A minibinder against elongation factor 1-beta

The starting design was a 72-residue minibinder, and it lay against the beta strands of its target, elongation factor 1-beta from Nanoarchaeota. All structures and outcomes here were computed by a predictive model, and none was tested experimentally.

Target sequence: MGKVIITLRVLPEDQSIEINNLLEKINEKISKIGGKYLQHYLKPIAFGISALEIKFVYPDKEFKEEEFIEEINSIEGISSAEIVNVTLSSL

Starting design: MKYRAMALDNDTSKLSEPVEFESDGSEREIVLLALEKLKEKGLYGKNYDVLIQYEDDDGDINDIAFFPNPSN

The binder's fourth strand supplied much of the interface. Its Asp60 and Asp63 formed salt bridges with the target's Lys43 and Lys55, Ile61 lay against the target's Tyr41 and Lys55, and Phe66 covered the target's Lys3, Val4 and Ile5. Elsewhere, binder Leu8 and Leu15 rested on the target's Leu38, Gln53 hydrogen-bonded to its Gln39, and Asp49 paired with its Lys3. Each step altered the best design so far, the incumbent.

The first step changed Leu51 to His, in the third strand, and Pro68 to Leu, in a loop. Predicted affinity fell. The histidine kept contact with the target's Ile5 and added Leu38, but the leucine lost proline's contact with the target's Ser89, and several hydrogen bonds disappeared elsewhere. A polar ring among greasy side chains or a looser loop could have been responsible.

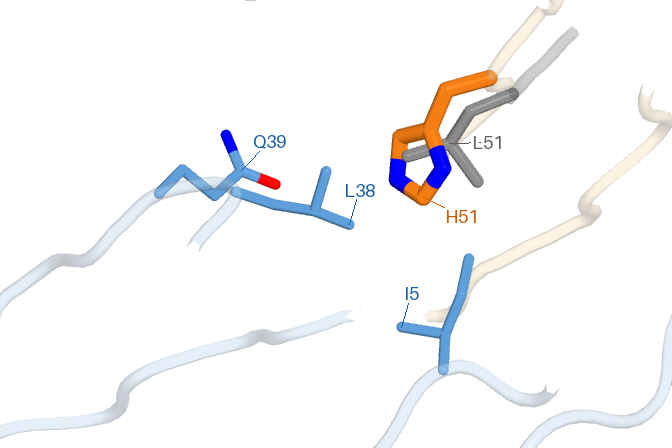
Leu51 to His near the target's Ile5, Leu38 and Gln39, with the old side chain gray, the new one orange and target residues blue. Dashes in these pictures mark polar contacts in a single prediction; the text follows the consensus of the predictions, so the two can differ.

Next came Ile61 to Val, predicted to be an equally effective binder. Valine still lay against the target's Tyr41 and Lys55 and kept the backbone hydrogen bond to Lys55, losing only the one to Tyr41. The extra methyl group seemed dispensable, and the incumbent stayed.

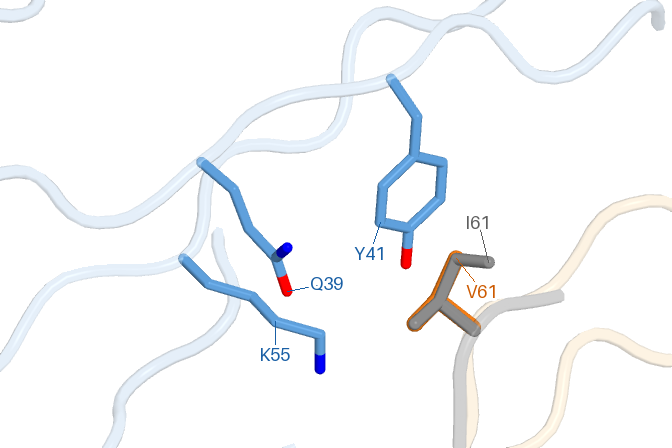
Ile61 to Val beside the target's Gln39, Tyr41 and Lys55.

Asp63 to Arg was predicted to be strongly affinity-reducing. Aspartate had paired with the target's Lys55 and hydrogen-bonded to its Thr87, whereas the variant could not be placed reliably. A positive charge facing that lysine probably turned attraction into repulsion.

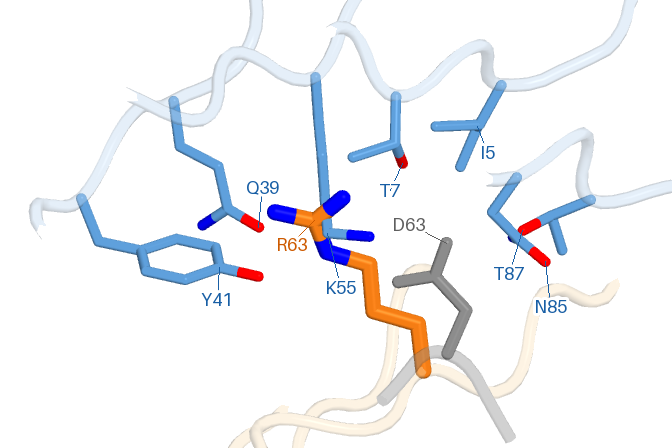
Asp63 to Arg, laid onto the earlier design's pose, near the target's Lys55 and Thr87.

For Ile61 to Arg, the calculation suggested essentially unchanged binding. Arginine retained the backbone hydrogen bonds to the target's Tyr41 and Lys55, though it packed only against the tyrosine, and binder Asp60 gained a salt bridge to the target's Arg9. Backbone bonding may have mattered more here than the side chain. The change was not kept.

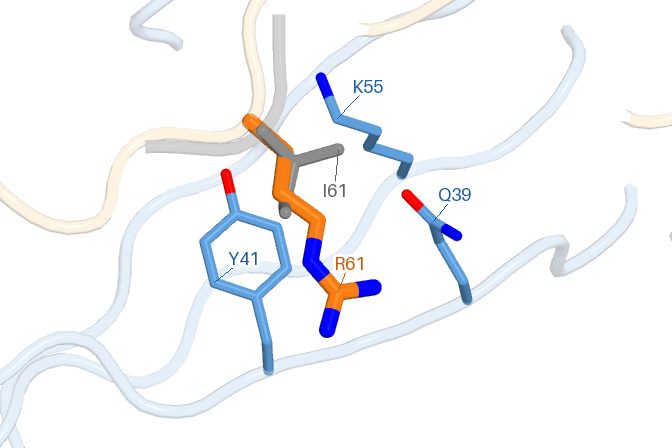
Ile61 to Arg with the target's Gln39, Tyr41 and Lys55.

Upon changing Asn69 to Asp, in a loop, the complex was predicted to form far more readily. Neither residue touched the target steadily, but the pose shifted. The binder's helix engaged the target's tail, Glu27 hydrogen-bonding to Ser90 and Arg28 leaning on Leu91, while binder Ile61 and Asp63 gave up hydrogen bonds to the target's Tyr41 and Thr87. Binder Phe67 now covered the target's Lys3, Val4 and Ile5, and Phe66 lay on its Leu91. The added negative charge may have suited this lysine-rich face, though no direct contact explained the shift. This became the incumbent.

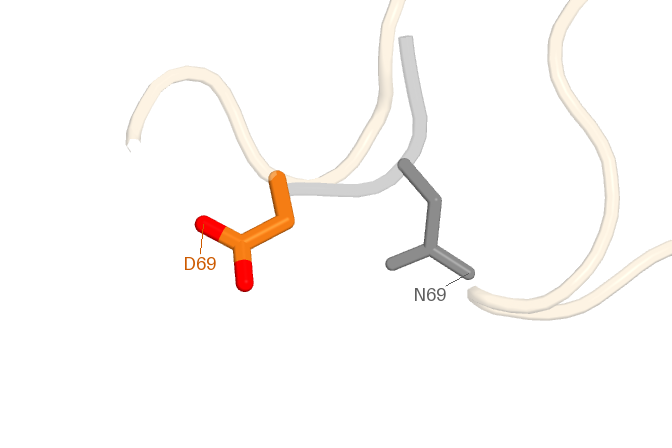
Asn69 to Asp, with no target residue close enough to draw.

The following step combined Leu15 to Tyr, in a loop, with Ile61 to Tyr. Predicted affinity fell sharply. Tyr15 reached the target's Tyr37 as well as Leu38, but Tyr61 lost the packing on the target's Tyr41 and the backbone bond to Lys55, which it only grazed. The pose moved, and the helix's new contacts vanished. Either ring might have been too bulky.

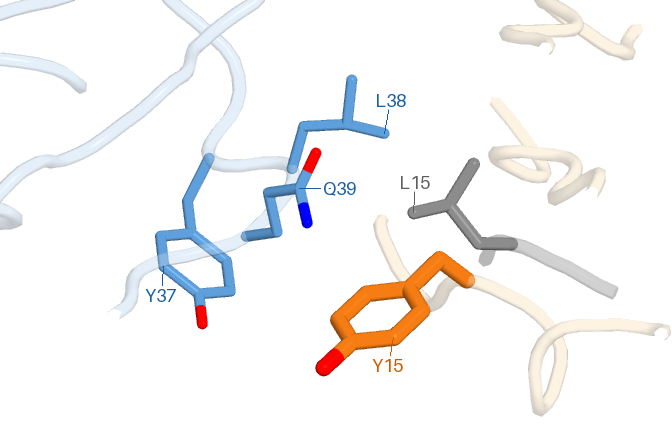
Leu15 to Tyr beside the target's Tyr37, Leu38 and Gln39.

Ala65 to Leu, in the fourth strand, gave a much weaker binder in the model. Leucine kept alanine's backbone hydrogen bond with the target's Ser90 and added packing on its Ile5 and Ser89. However, binder Leu8, Glu27 and Arg28 all lost their packing on the target. The larger side chain seemed to wedge the surfaces apart.

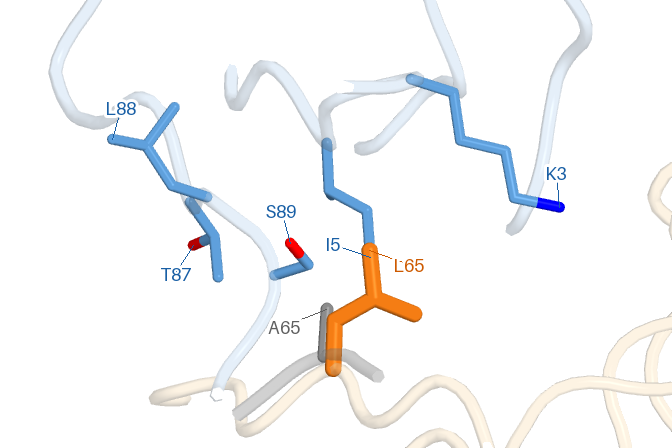
Ala65 to Leu among the target's Ile5, Thr87, Leu88 and Ser89.

Asp60 to Phe together with Phe67 to Val was predicted to be strongly affinity-reducing. Phe60 lay against the target's Arg9, Lys43 and Glu53, but could not replace aspartate's salt bridge to Lys43. Val67 left the target's Lys3, Val4, Ile5 and Ser89 for Leu91, the pose shifted, and binder Glu27 and Arg28 let go. A charge pair and an aromatic anchor went together, so their costs could not be separated.

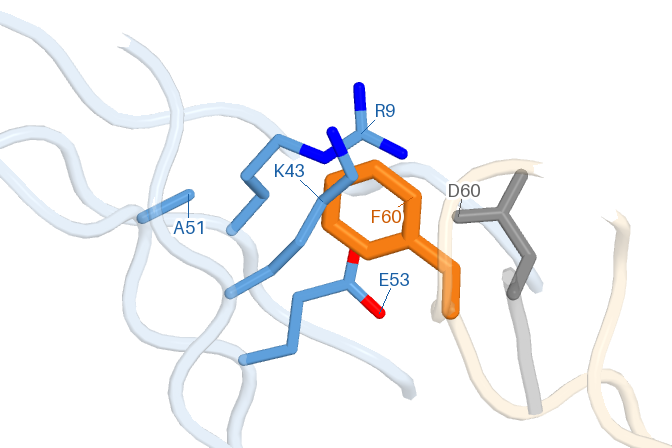
Asp60 to Phe near the target's Arg9, Lys43 and Glu53.

Modelling Asp63 to Leu with Phe66 to Leu suggested much poorer binding. The original residues had held the target's Lys55, Thr87 and Leu91, and the variant had no dependable pose. As with arginine, removing the acid opposite Lys55 was a plausible cause, although the lost ring could also have contributed.

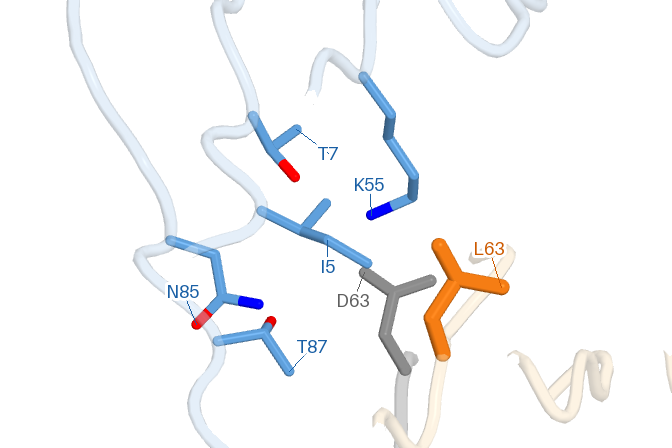
Asp63 to Leu near the target's Ile5, Lys55 and Thr87.

With Tyr48 to Lys, in the third strand, the complex was expected to form more readily. Neither side chain made lasting contact with the target, but binder Pro70 gained a backbone hydrogen bond with the target's Lys3. The benefit was presumably indirect, and the change entered the incumbent.

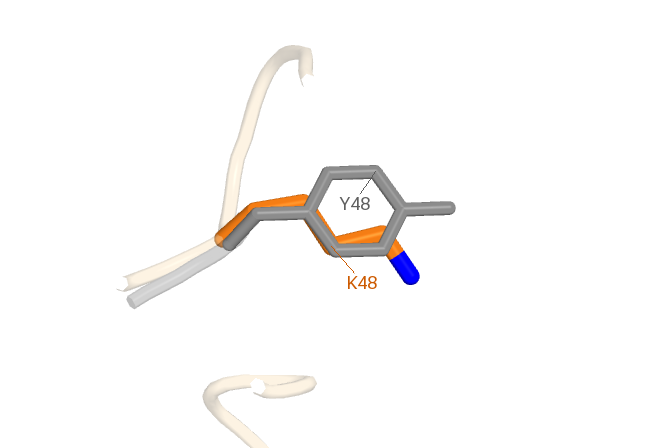
Tyr48 to Lys, with no target residue near enough to show.

For Ser13 to Gly, in a loop, paired with Asp60 to Glu, predicted affinity dropped. Glycine gave up serine's contact with the target's Lys36 and merely brushed Tyr37. The longer glutamate formed salt bridges with the target's Arg9 as well as Lys43, while remaining near the like-charged Glu53. Glycine may have loosened the loop, but neither change was tested alone.

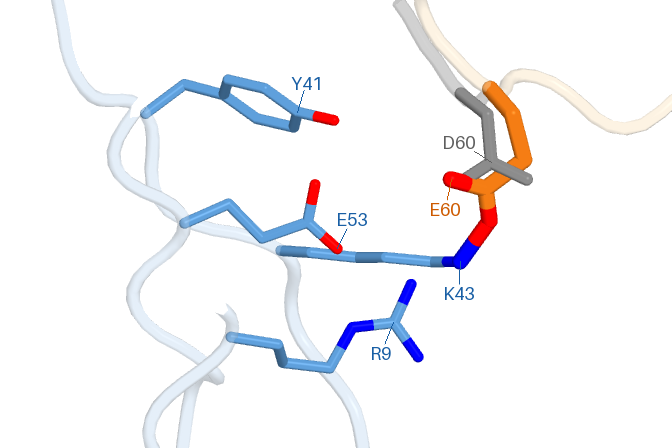
Asp60 to Glu among the target's Arg9, Lys43 and Glu53.

Gln53 to His, in the third strand, was computed to be a weaker binder. Glutamine had hydrogen-bonded to the target's Gln39, which histidine hardly reached. Some contacts appeared elsewhere, but binder Leu8 left the target's Leu38 and Phe67 left its Ile5. The flexible amide probably met its partner more easily than the shorter, stiffer ring.

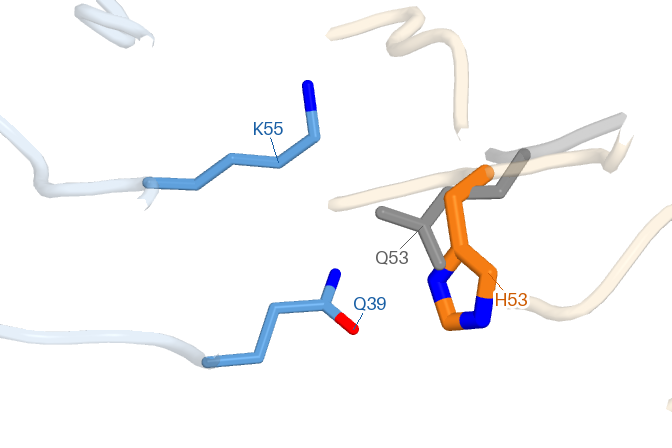
Gln53 to His with the target's Gln39 and Lys55.

Leu8 to Phe, in the first strand, came out as roughly affinity-neutral in the prediction. The ring kept leucine's contact with the target's Leu38 and extended to Lys36, to which binder Asn10 gained a backbone hydrogen bond. Either hydrophobic residue apparently sufficed, and leucine stayed.

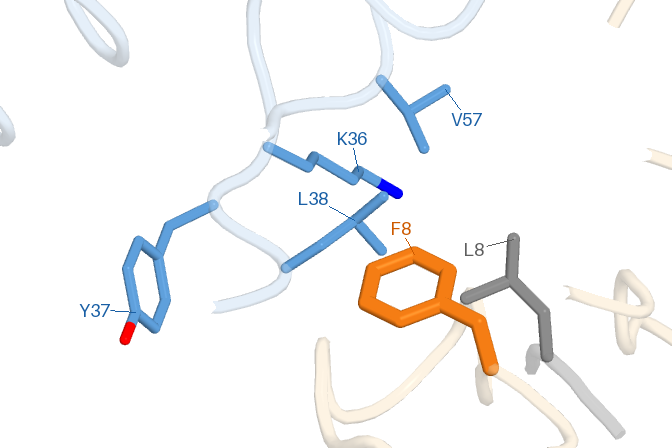
Leu8 to Phe beside the target's Lys36, Leu38 and Val57.

The calculation for Ile61 to Met pointed to poorer binding. Methionine still touched the target's Tyr41 but lost both the packing on Lys55 and the backbone hydrogen bond to it. Valine and arginine, tolerated in the earlier pose, had kept that bond, while tyrosine had not, which suggested it was the important feature here.

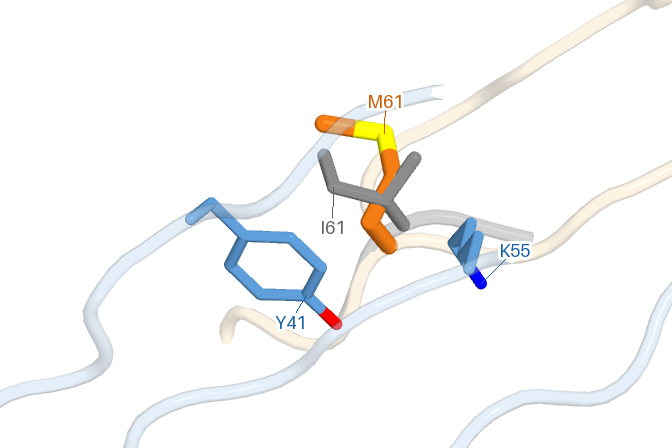
Ile61 to Met beside the target's Tyr41 and Lys55.

Upon changing Phe67 to Met, the modelled complex formed far less readily. Phenylalanine had covered the target's Lys3, Val4, Ile5 and Ser89, with a backbone hydrogen bond to the last. Methionine, like valine before it, touched only the target's Leu91, and binder Leu8 and Glu27 lost their contacts too. This patch seemed to need a broad, rigid ring.

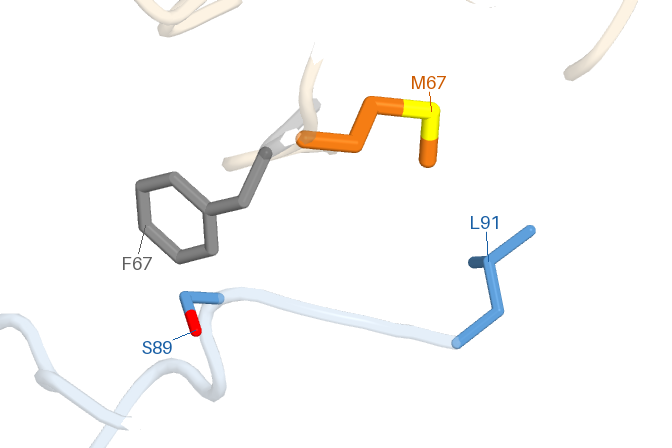
Phe67 to Met, with the old binder laid onto the new pose, near the target's Ser89 and Leu91.

Ser13 to Ala and Leu15 to Met were tried together, and predicted affinity rose. Alanine traded serine's packing on the target's Lys36 for light touches along Lys36, Tyr37, Leu38 and Val57, while methionine stayed on Leu38. Binder Asn10 gained a backbone hydrogen bond to the target's Lys3, and Phe67 reached its Val57. The loop may have settled more comfortably against this greasy patch, though neither change could claim the credit alone. Both joined the incumbent.

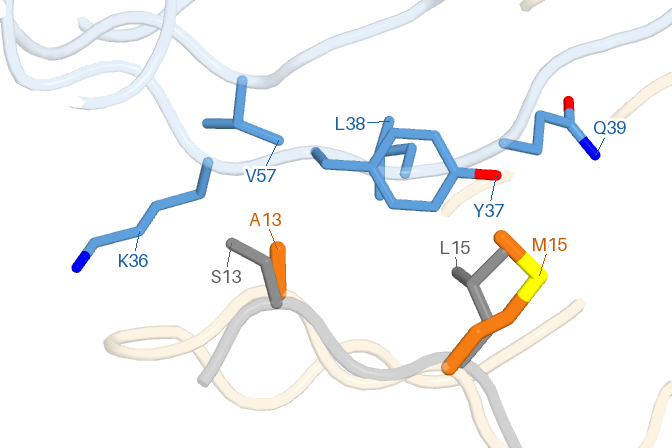
Ser13 to Ala and Leu15 to Met along the target's Lys36, Tyr37, Leu38 and Val57.

Met15 to Ile with Phe66 to Leu made a much weaker binder by prediction. Isoleucine only skimmed the target's Leu38, where methionine had packed, and Leu66 met the target's Ser90 instead of Leu91. Binder Glu27 lost its packing on that serine, and Pro70 its backbone bond. Both replacements had less reach, and either might have been at fault.

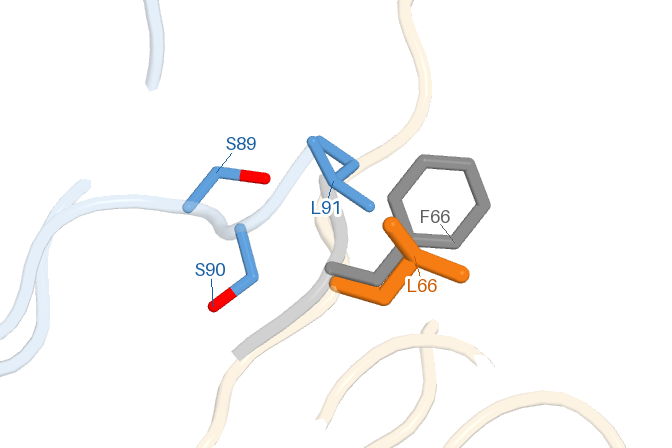
Phe66 to Leu near the target's Ser89, Ser90 and Leu91.

Val31 to Asn, in the helix, with Ile64 to Ala, in the fourth strand, was predicted to be affinity-reducing. Valine had rested on the target's Leu91 and isoleucine had grazed its Ser90, but neither replacement held a contact. Binder Glu27 and Arg28 also released the tail. Together, the changes probably eroded the hydrophobic seat for that terminal leucine.

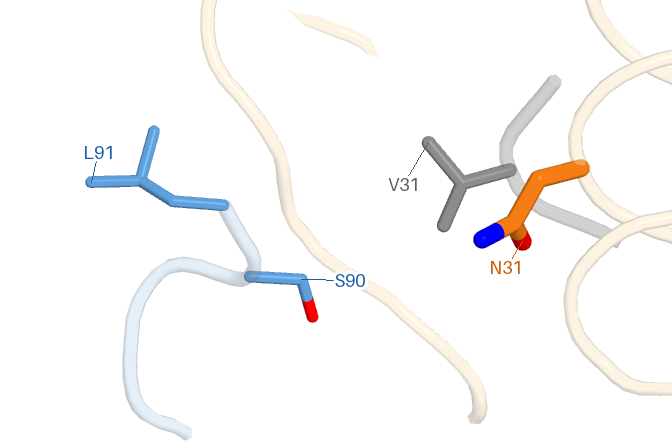
Val31 to Asn near the target's Ser90 and Leu91.

The best design overall therefore carried Ser13 to Ala, Leu15 to Met, Tyr48 to Lys and Asn69 to Asp. It was predicted to bind far better than the start, with a confidently modelled interface.

Final design: MKYRAMALDNDTAKMSEPVEFESDGSEREIVLLALEKLKEKGLYGKNKDVLIQYEDDDGDINDIAFFPDPSN

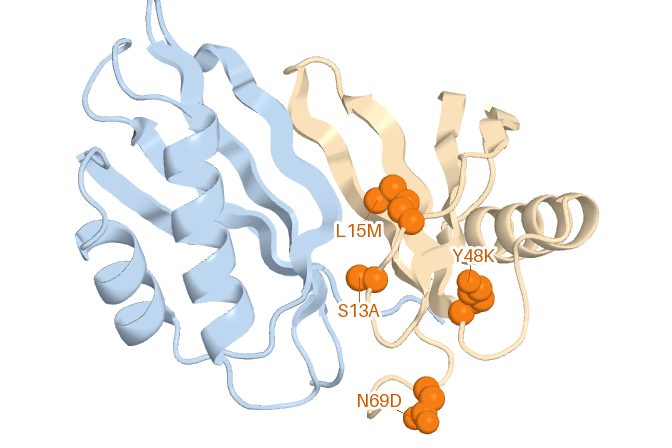
The whole final complex, with the target pale blue, the binder pale orange and side chains that differ from the start as orange spheres.

For this target, the predictions favored a binder strand running along the sheet, with an acid at position 63 facing the target's Lys55, a residue at 61 that preserved the backbone bond to that lysine, a small alanine at 65, and phenylalanine at 67 over the target's Lys3, Val4 and Ile5. They favored glutamine at 53 for the target's Gln39, and hydrophobic side chains at 8 and 15 for its Leu38. Less directly, they supported Asp60 opposite the target's Lys43, and a seat for its Ser90 and Leu91 built from binder Glu27, Arg28, Val31 and Phe66. Asp69 and Lys48 helped without steady contacts of their own. The predictions disfavored a positive charge at 63, bulk at 65, loss of the ring at 67, and changes that bought local contacts while pulling the helix off the target's tail.